The target is the human UPF0696 protein C11orf68. Its site is a largely helical surface with adjoining loops, addressed here by a 92-residue minibinder.

Target sequence: EDGFTAEHLAAEAMAADMDPWLVFDARTTPATELDAWLAKYPPSQVTRYGDPGSPNSEPVGWIAVYGQGYSPNSGDVQGLQAAWEALQTSGRPITPGTLRQLAITHHVLSGKWLMHLAPGFKLDHAWAGIARAVVEGQLQVAKVSPRAKEGGRQVICVYTDDFTDRLGVLEADSAIRAAGIKCLLTYKPDVYTYLGIYRANRWHLCPTLYESRFQLGGSARGSRVLDRANNVELT

Starting binder: SVTIRVEIRKGDRTYRFYWVVDSPEELRRFIELILEWLRYLGVDEVTVYVKADSPEEAREIAEILRELFKELGFKDVTIRVEGDKVEVTGTL

Here is the predicted structure of the unmutated complex.
Amino acid sequence: EDGFTAEHLAAEAMAADMDPWLVFDARTTPATELDAWLAKYPPSQVTRYGDPGSPNSEPVGWIAVYGQGYSPNSGDVQGLQAAWEALQTSGRPITPGTLRQLAITHHVLSGKWLMHLAPGFKLDHAWAGIARAVVEGQLQVAKVSPRAKEGGRQVICVYTDDFTDRLGVLEADSAIRAAGIKCLLTYKPDVYTYLGIYRANRWHLCPTLYESRFQLGGSARGSRVLDRANNVELT
Amino acid sequence: SVTIRVEIRKGDRTYRFYWVVDSPEELRRFIELILEWLRYLGVDEVTVYVKADSPEEAREIAEILRELFKELGFKDVTIRVEGDKVEVTGTL
């Protein structure tokens, strides 16, 4: 992303994190209620600020679905951030391996597959498929941004437990494709998010670890997955 | 690149966000966006910590942050500069 667009997205993400969320929590809500909830709160109609005529009257930062097995545990984020500050004053080299080790040491291992879609039927259909996969147990947690006032693409984030567990990340990619999603996916570990590494930087750290491209036929997975760091196809 | 930490108090809650930006010019644009959002959200207090690449850059950044906090209506603005580090606090 260019610097101007990335800056706006980062600031908006901060604000969204601090606003209320609309959540379907399968741990406390029967699965039979999901379709009604999806119909009430399609992401193309839920407005960021609670516009007149929208299903929400209050601002919404994120729309989320928590699966039955979801256990909220971000790890030692405060310790991670403190260690990051210390590294920057230490004079030691900062590399992708450094970030990986920080994430392991502090148990901040989650990451997410991301997809960007324009508002409308395609976005709402994709979100519904993802939400069902979460409630059915193929995925654990997902969120989607609401419709912003200026419009533009919205993002669906599908979380995984451990970015160092490549098999688990690839299984999530497969579950997303099984939900009928054909767009480009990118995978970002949460360690980069918590440290605010979202764009070009002097350490050349790239927050996108994997790319997944839909592939008709050939692969049982339905996609080609590229490891961005090593320029190696995983599938 | 410049590392920014923003600590926010809103009622009984506190929030902490980190970002890395490339230059003081990008820092100005980005912090303006951040502070505009925080004002919209109605937060009580904001502290911005910046680690610059040099003490000279830190002093430049301190003036940028002073100007932004004042322009965006923050009150009780305090600024501390120590070496290559800047801390600016303001309330709404």

None of these binders has been made or assayed, and their structures and binding effects are all predictions. Initially, the binder's first helix and second strand cover target A11, M14, A15 and M18, and that strand pairs with the backbone of target G196. Each candidate is compared with the incumbent, the best design so far. Residues belong to the binder unless assigned to the target.

The first candidate combines R16->T, on the second strand, with Y49->E, on the third. R16 grazes target Q78 and Q81, while Y49 has no lasting contact. With these swaps, the target is predicted to find the binder a far looser partner, and both are dropped. T16 still grazes target Q81, but the salt bridge from R5 to target E85 disappears, which may contribute.

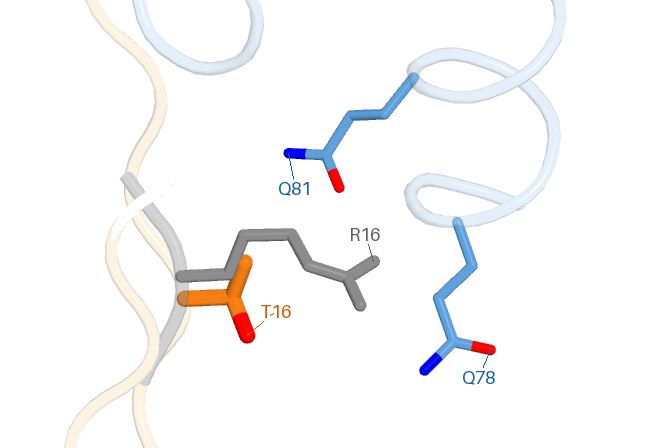
R16->T beside target Q78 and Q81, with the old side chain gray, the new one orange and target residues blue. Dashes in these pictures mark polar contacts in a single prediction; the text goes by what most predictions agree on, which may be fewer bonds.

Next, Y49->E accompanies S1->D, at the terminus resting against target R202. Following these swaps, the binder is expected to hold slightly more tightly, and it becomes the incumbent. D1 lies against target W203 and forms a salt bridge with target R202. Charge pairing is a plausible cause, although E49, itself out of contact, could act indirectly.

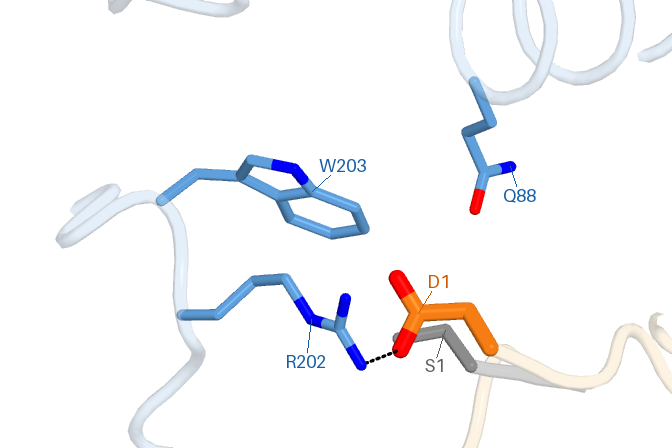
S1->D near target Q88, R202 and W203, with the old binder laid onto the new pose.

D1->S is then joined by D22->E, in a loop brushing target R199, and E26->K, in the first helix. E26 pairs with target R199 but sits near the like-charged target E7. The combination seems not to matter for predicted binding and is set aside. K26 meets target E7, while S1 offers target R202 only a hydrogen bond, so gain and loss may cancel.

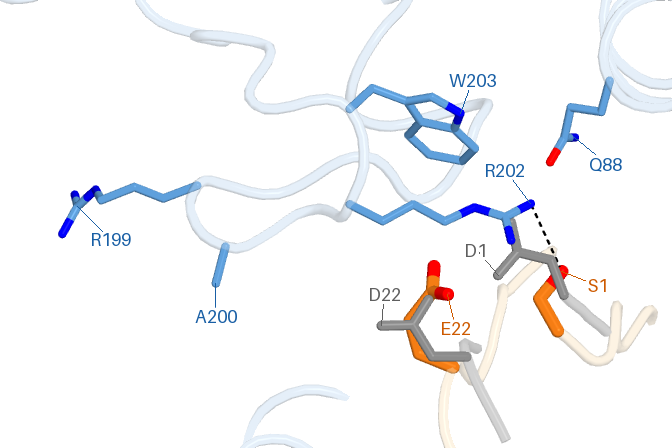
D1->S and D22->E near target R199, R202 and W203.

Consider E26->K alone, which gives up the pairing with target R199. It helps modelled binding slightly and is carried forward. K26 forms a salt bridge with target E7 and a hydrogen bond to the backbone of target G3, probably turning a local repulsion into attraction.

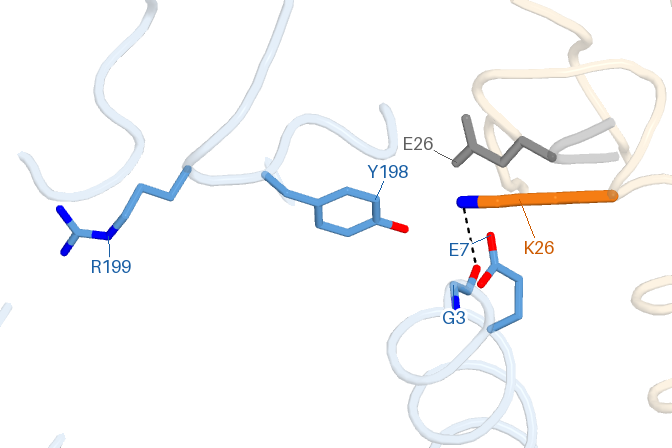
E26->K among target G3, E7, Y198 and R199.

Another candidate undoes that swap with K26->E and adds D1->S and D22->S. In the incumbent, D1 only skims target R202, and D22 lies near target E7. The computed effect is unfavorable, and the incumbent stands. E26 regains target R199, S1 rests on target R202 and W203, and S22 has no steady partner. Renewed repulsion between E26 and target E7 may be part of the cost.

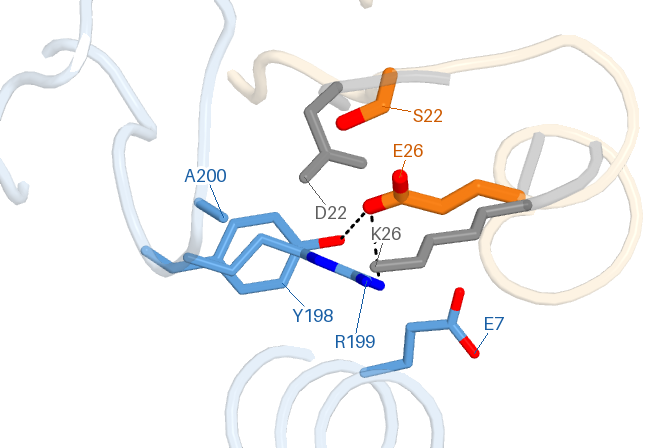
K26->E and D22->S near target E7, Y198 and R199, with the old binder superposed on the new pose.

F17->E replaces a second-strand ring lying across target M14, D17 and M18, while V43->M alters a loop residue grazing target M18. As a result, much predicted affinity is lost, and neither is kept. No reliable bound arrangement emerges. A carboxylate probably suits two methionines and an aspartate poorly, though the swaps are not tested separately.

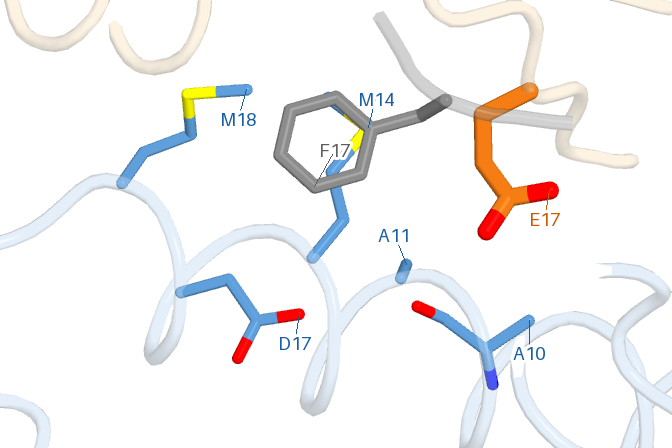
F17->E with target M14, D17 and M18.

D1->S and K26->E return with V20->I, at a second-strand position in light contact with target L195 and G196. So modified, the binder is predicted to be a slightly tighter partner, and all three swaps enter the incumbent. I20 fits against target W84 and W203 and bonds to the backbone of target G196. S1 hydrogen-bonds to target Q88, and E26 again pairs with target R199. Fuller packing against the tryptophans may contribute.

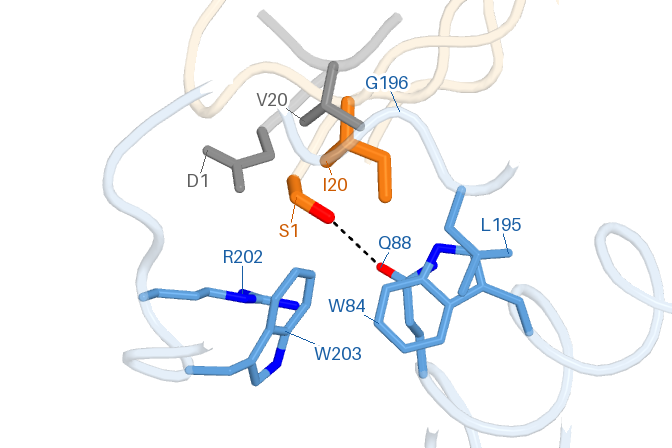
V20->I and D1->S near target W84, Q88, G196 and W203.

Y18->V and E26->W remove that pairing and a second-strand ring touching target Q81, W84, E85 and L195. Afterwards the binder is expected to bind about as tightly as the incumbent, which stays. V18 contacts target G196, and W26 reaches target D2, G3 and F4, perhaps compensating for the lost ring.

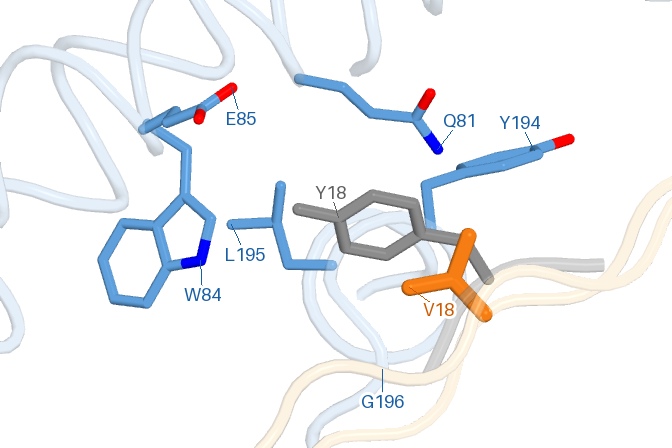
Y18->V among target Q81, W84, E85 and G196.

T14->R changes a second-strand residue with no stable contact, and I20->V shortens the side chain on target W84 and W203. Together they seem to hurt predicted binding greatly and are discarded. R14 finds no partner, while V20 keeps target G196 and W203 but loses target W84. These modest changes hardly explain so large a drop.

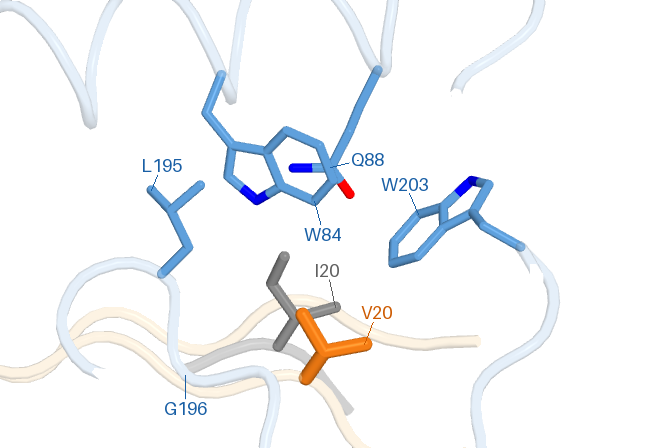
I20->V beside target W84, G196 and W203.

Now take I20->V with K51->W, at a third-strand position currently free of steady contact. The pair sharply weakens modelled binding and is not retained. W51 settles on target E85 and Q88, while S1 loses its bond to the latter and V20 again loses target W84. A bulky ring may be ill suited to this polar patch.

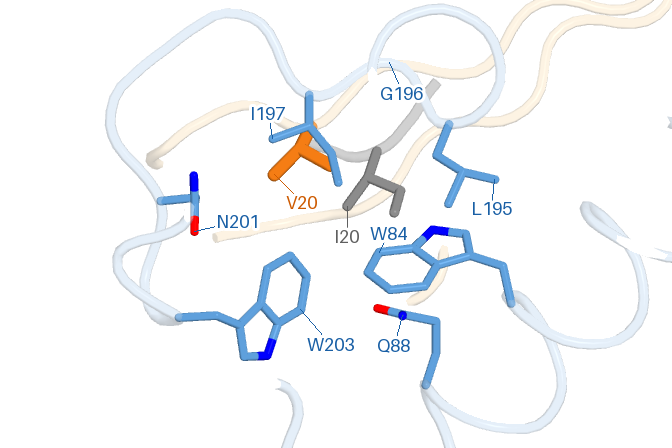
I20->V with target W84, Q88 and W203.

E26->K, again surrendering target R199, is next combined with R16->Y and E49->R, where neither old residue holds the target. The predicted effect is unfavorable, leaving the incumbent in place. Y16 reaches target V77 and Q78, R49 brushes the latter, and K26 pairs with target E7. However, Y18 loses its hold on target E85, which may outweigh these additions.

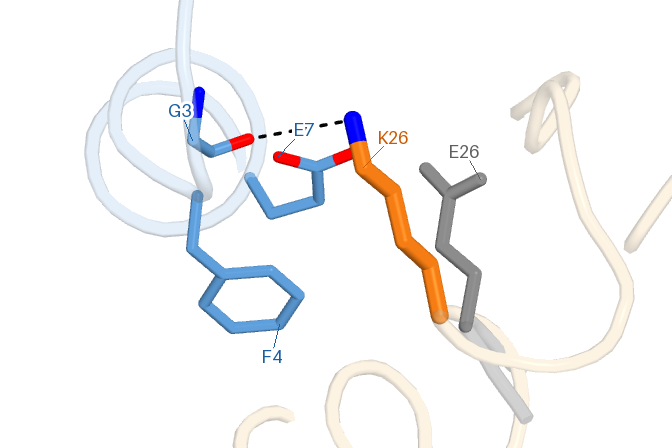
E26->K near target G3, F4 and E7, with the old binder overlaid on the new pose.

I20->V is also tried with Y40->R, at a first-helix position now without a stable contact. Predicted affinity is neither appreciably gained nor lost, and the incumbent remains. R40 makes no lasting contact, and V20 again lacks target W84. Valine thus appears tolerable, which points to T14->R and K51->W in the earlier losses.

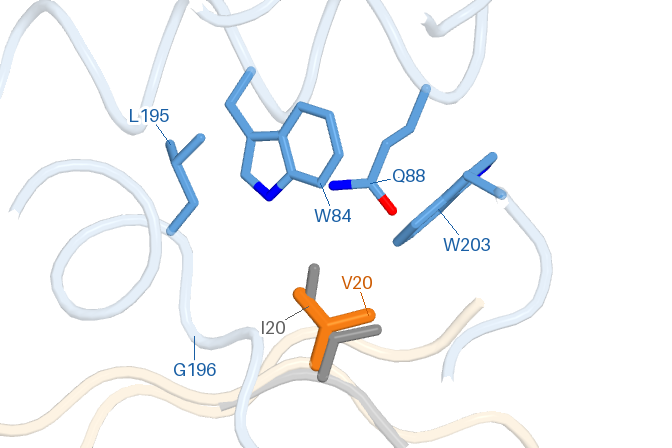
I20->V near target W84, L195 and W203.

Y18->F, made together with I20->V, removes the hydroxyl from a residue hydrogen-bonded to target E85. The target is predicted to find this candidate a slightly tighter partner, and it becomes the incumbent. F18 retains the ring's packing, V20 touches both target tryptophans, and T3 now bonds to target E85. The ring therefore seems to matter more than its hydroxyl.

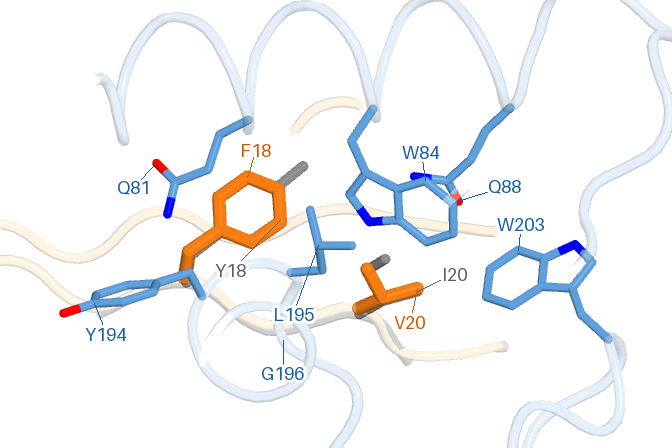
Y18->F and I20->V among target Q81, W84, L195 and W203.

F18->Y restores the hydroxyl, while F30->W enlarges a first-helix ring on target E7 and A10. Following these swaps, the binder is expected to bind far less tightly, and both are rejected. Y18 bonds to target E85 and W30 adds target A6, but W19 loses target Y198 and V20 loses target W84. The larger ring may displace the neighboring strand.

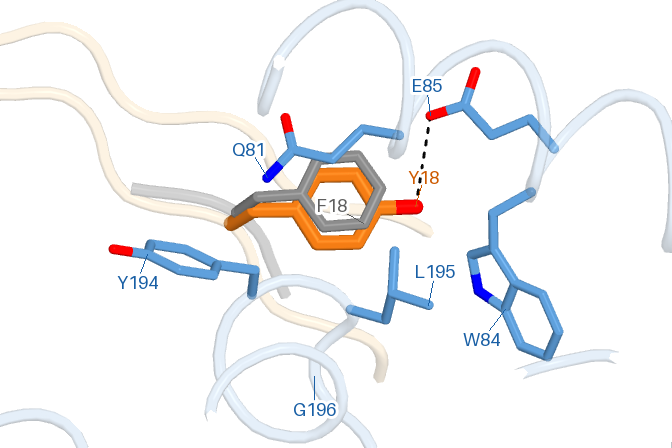
F18->Y beside target Q81, W84 and E85.

F18->Y is then paired with R5->L, which removes the first strand's salt bridge to target E85. This seems to hurt computed binding severely, and the incumbent holds. Y18 preserves the ring's contacts, whereas L5 merely grazes target Q81, making the lost charge pair the likelier cause.

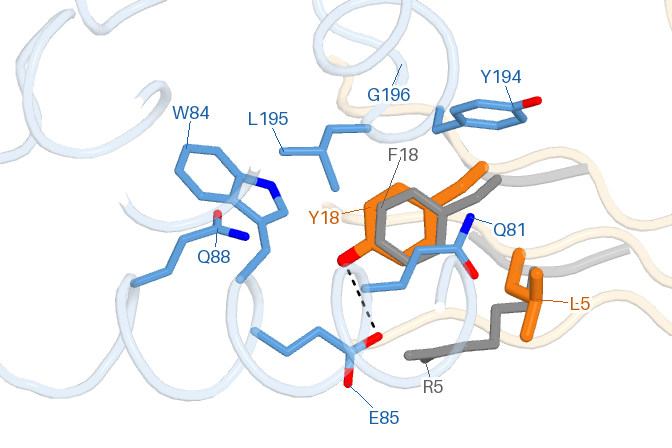
F18->Y and R5->L near target Q81, E85 and L195.

Consider F18->Y alongside K10->R, at a first-strand position with no regular target partner. Predicted binding is essentially unchanged, so neither is adopted. R10 bonds to the backbone of target M18, and Y18 to target E85. Unless R10 masks a penalty, tyrosine costs little, implicating F30->W and R5->L in the preceding losses.

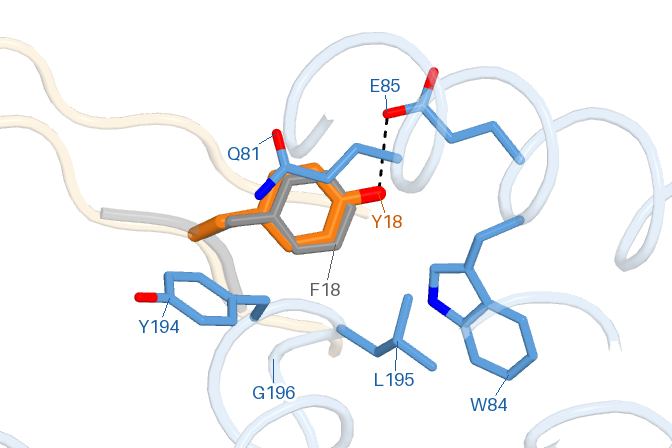
F18->Y with target W84, E85 and L195.

The best design overall is the incumbent produced by Y18->F with I20->V. After the reversions it differs from the start only by Y18->F and Y49->E, yet its predicted binding is far better.

Final binder: SVTIRVEIRKGDRTYRFFWVVDSPEELRRFIELILEWLRYLGVDEVTVEVKADSPEEAREIAEILRELFKELGFKDVTIRVEGDKVEVTGTL

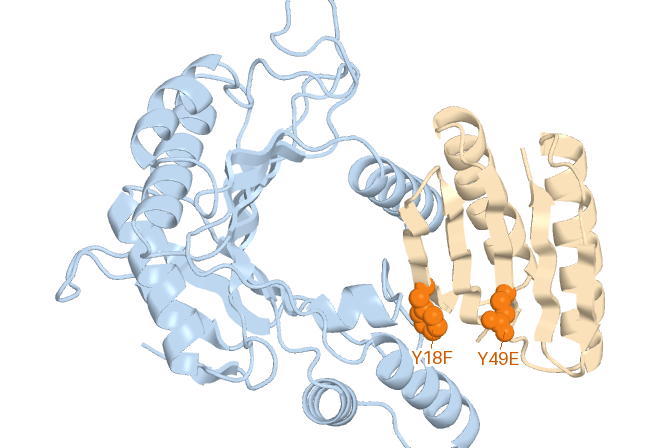
The final complex, with the target pale blue, the binder pale orange and the side chains from Y18->F and Y49->E as orange spheres.

The predictions favor a hydrophobic face, built from I8, Y15, F17, W19, I34, W37, L38 and L41, over the target helix bearing M14 and M18. Beside it, they favor phenylalanine at 18 against target W84 and L195, valine or isoleucine at 20 with its backbone bonded to target G196, and arginine at 5 opposite target E85. Position 26 accommodates either charge, pairing with target E7 or R199. The swaps to avoid, each inferred from combinations, are an acid at 17, leucine at 5 and tryptophan at 30 or 51, along with arginine at 14 and threonine at 16, whose apparent costs their own contacts do not explain.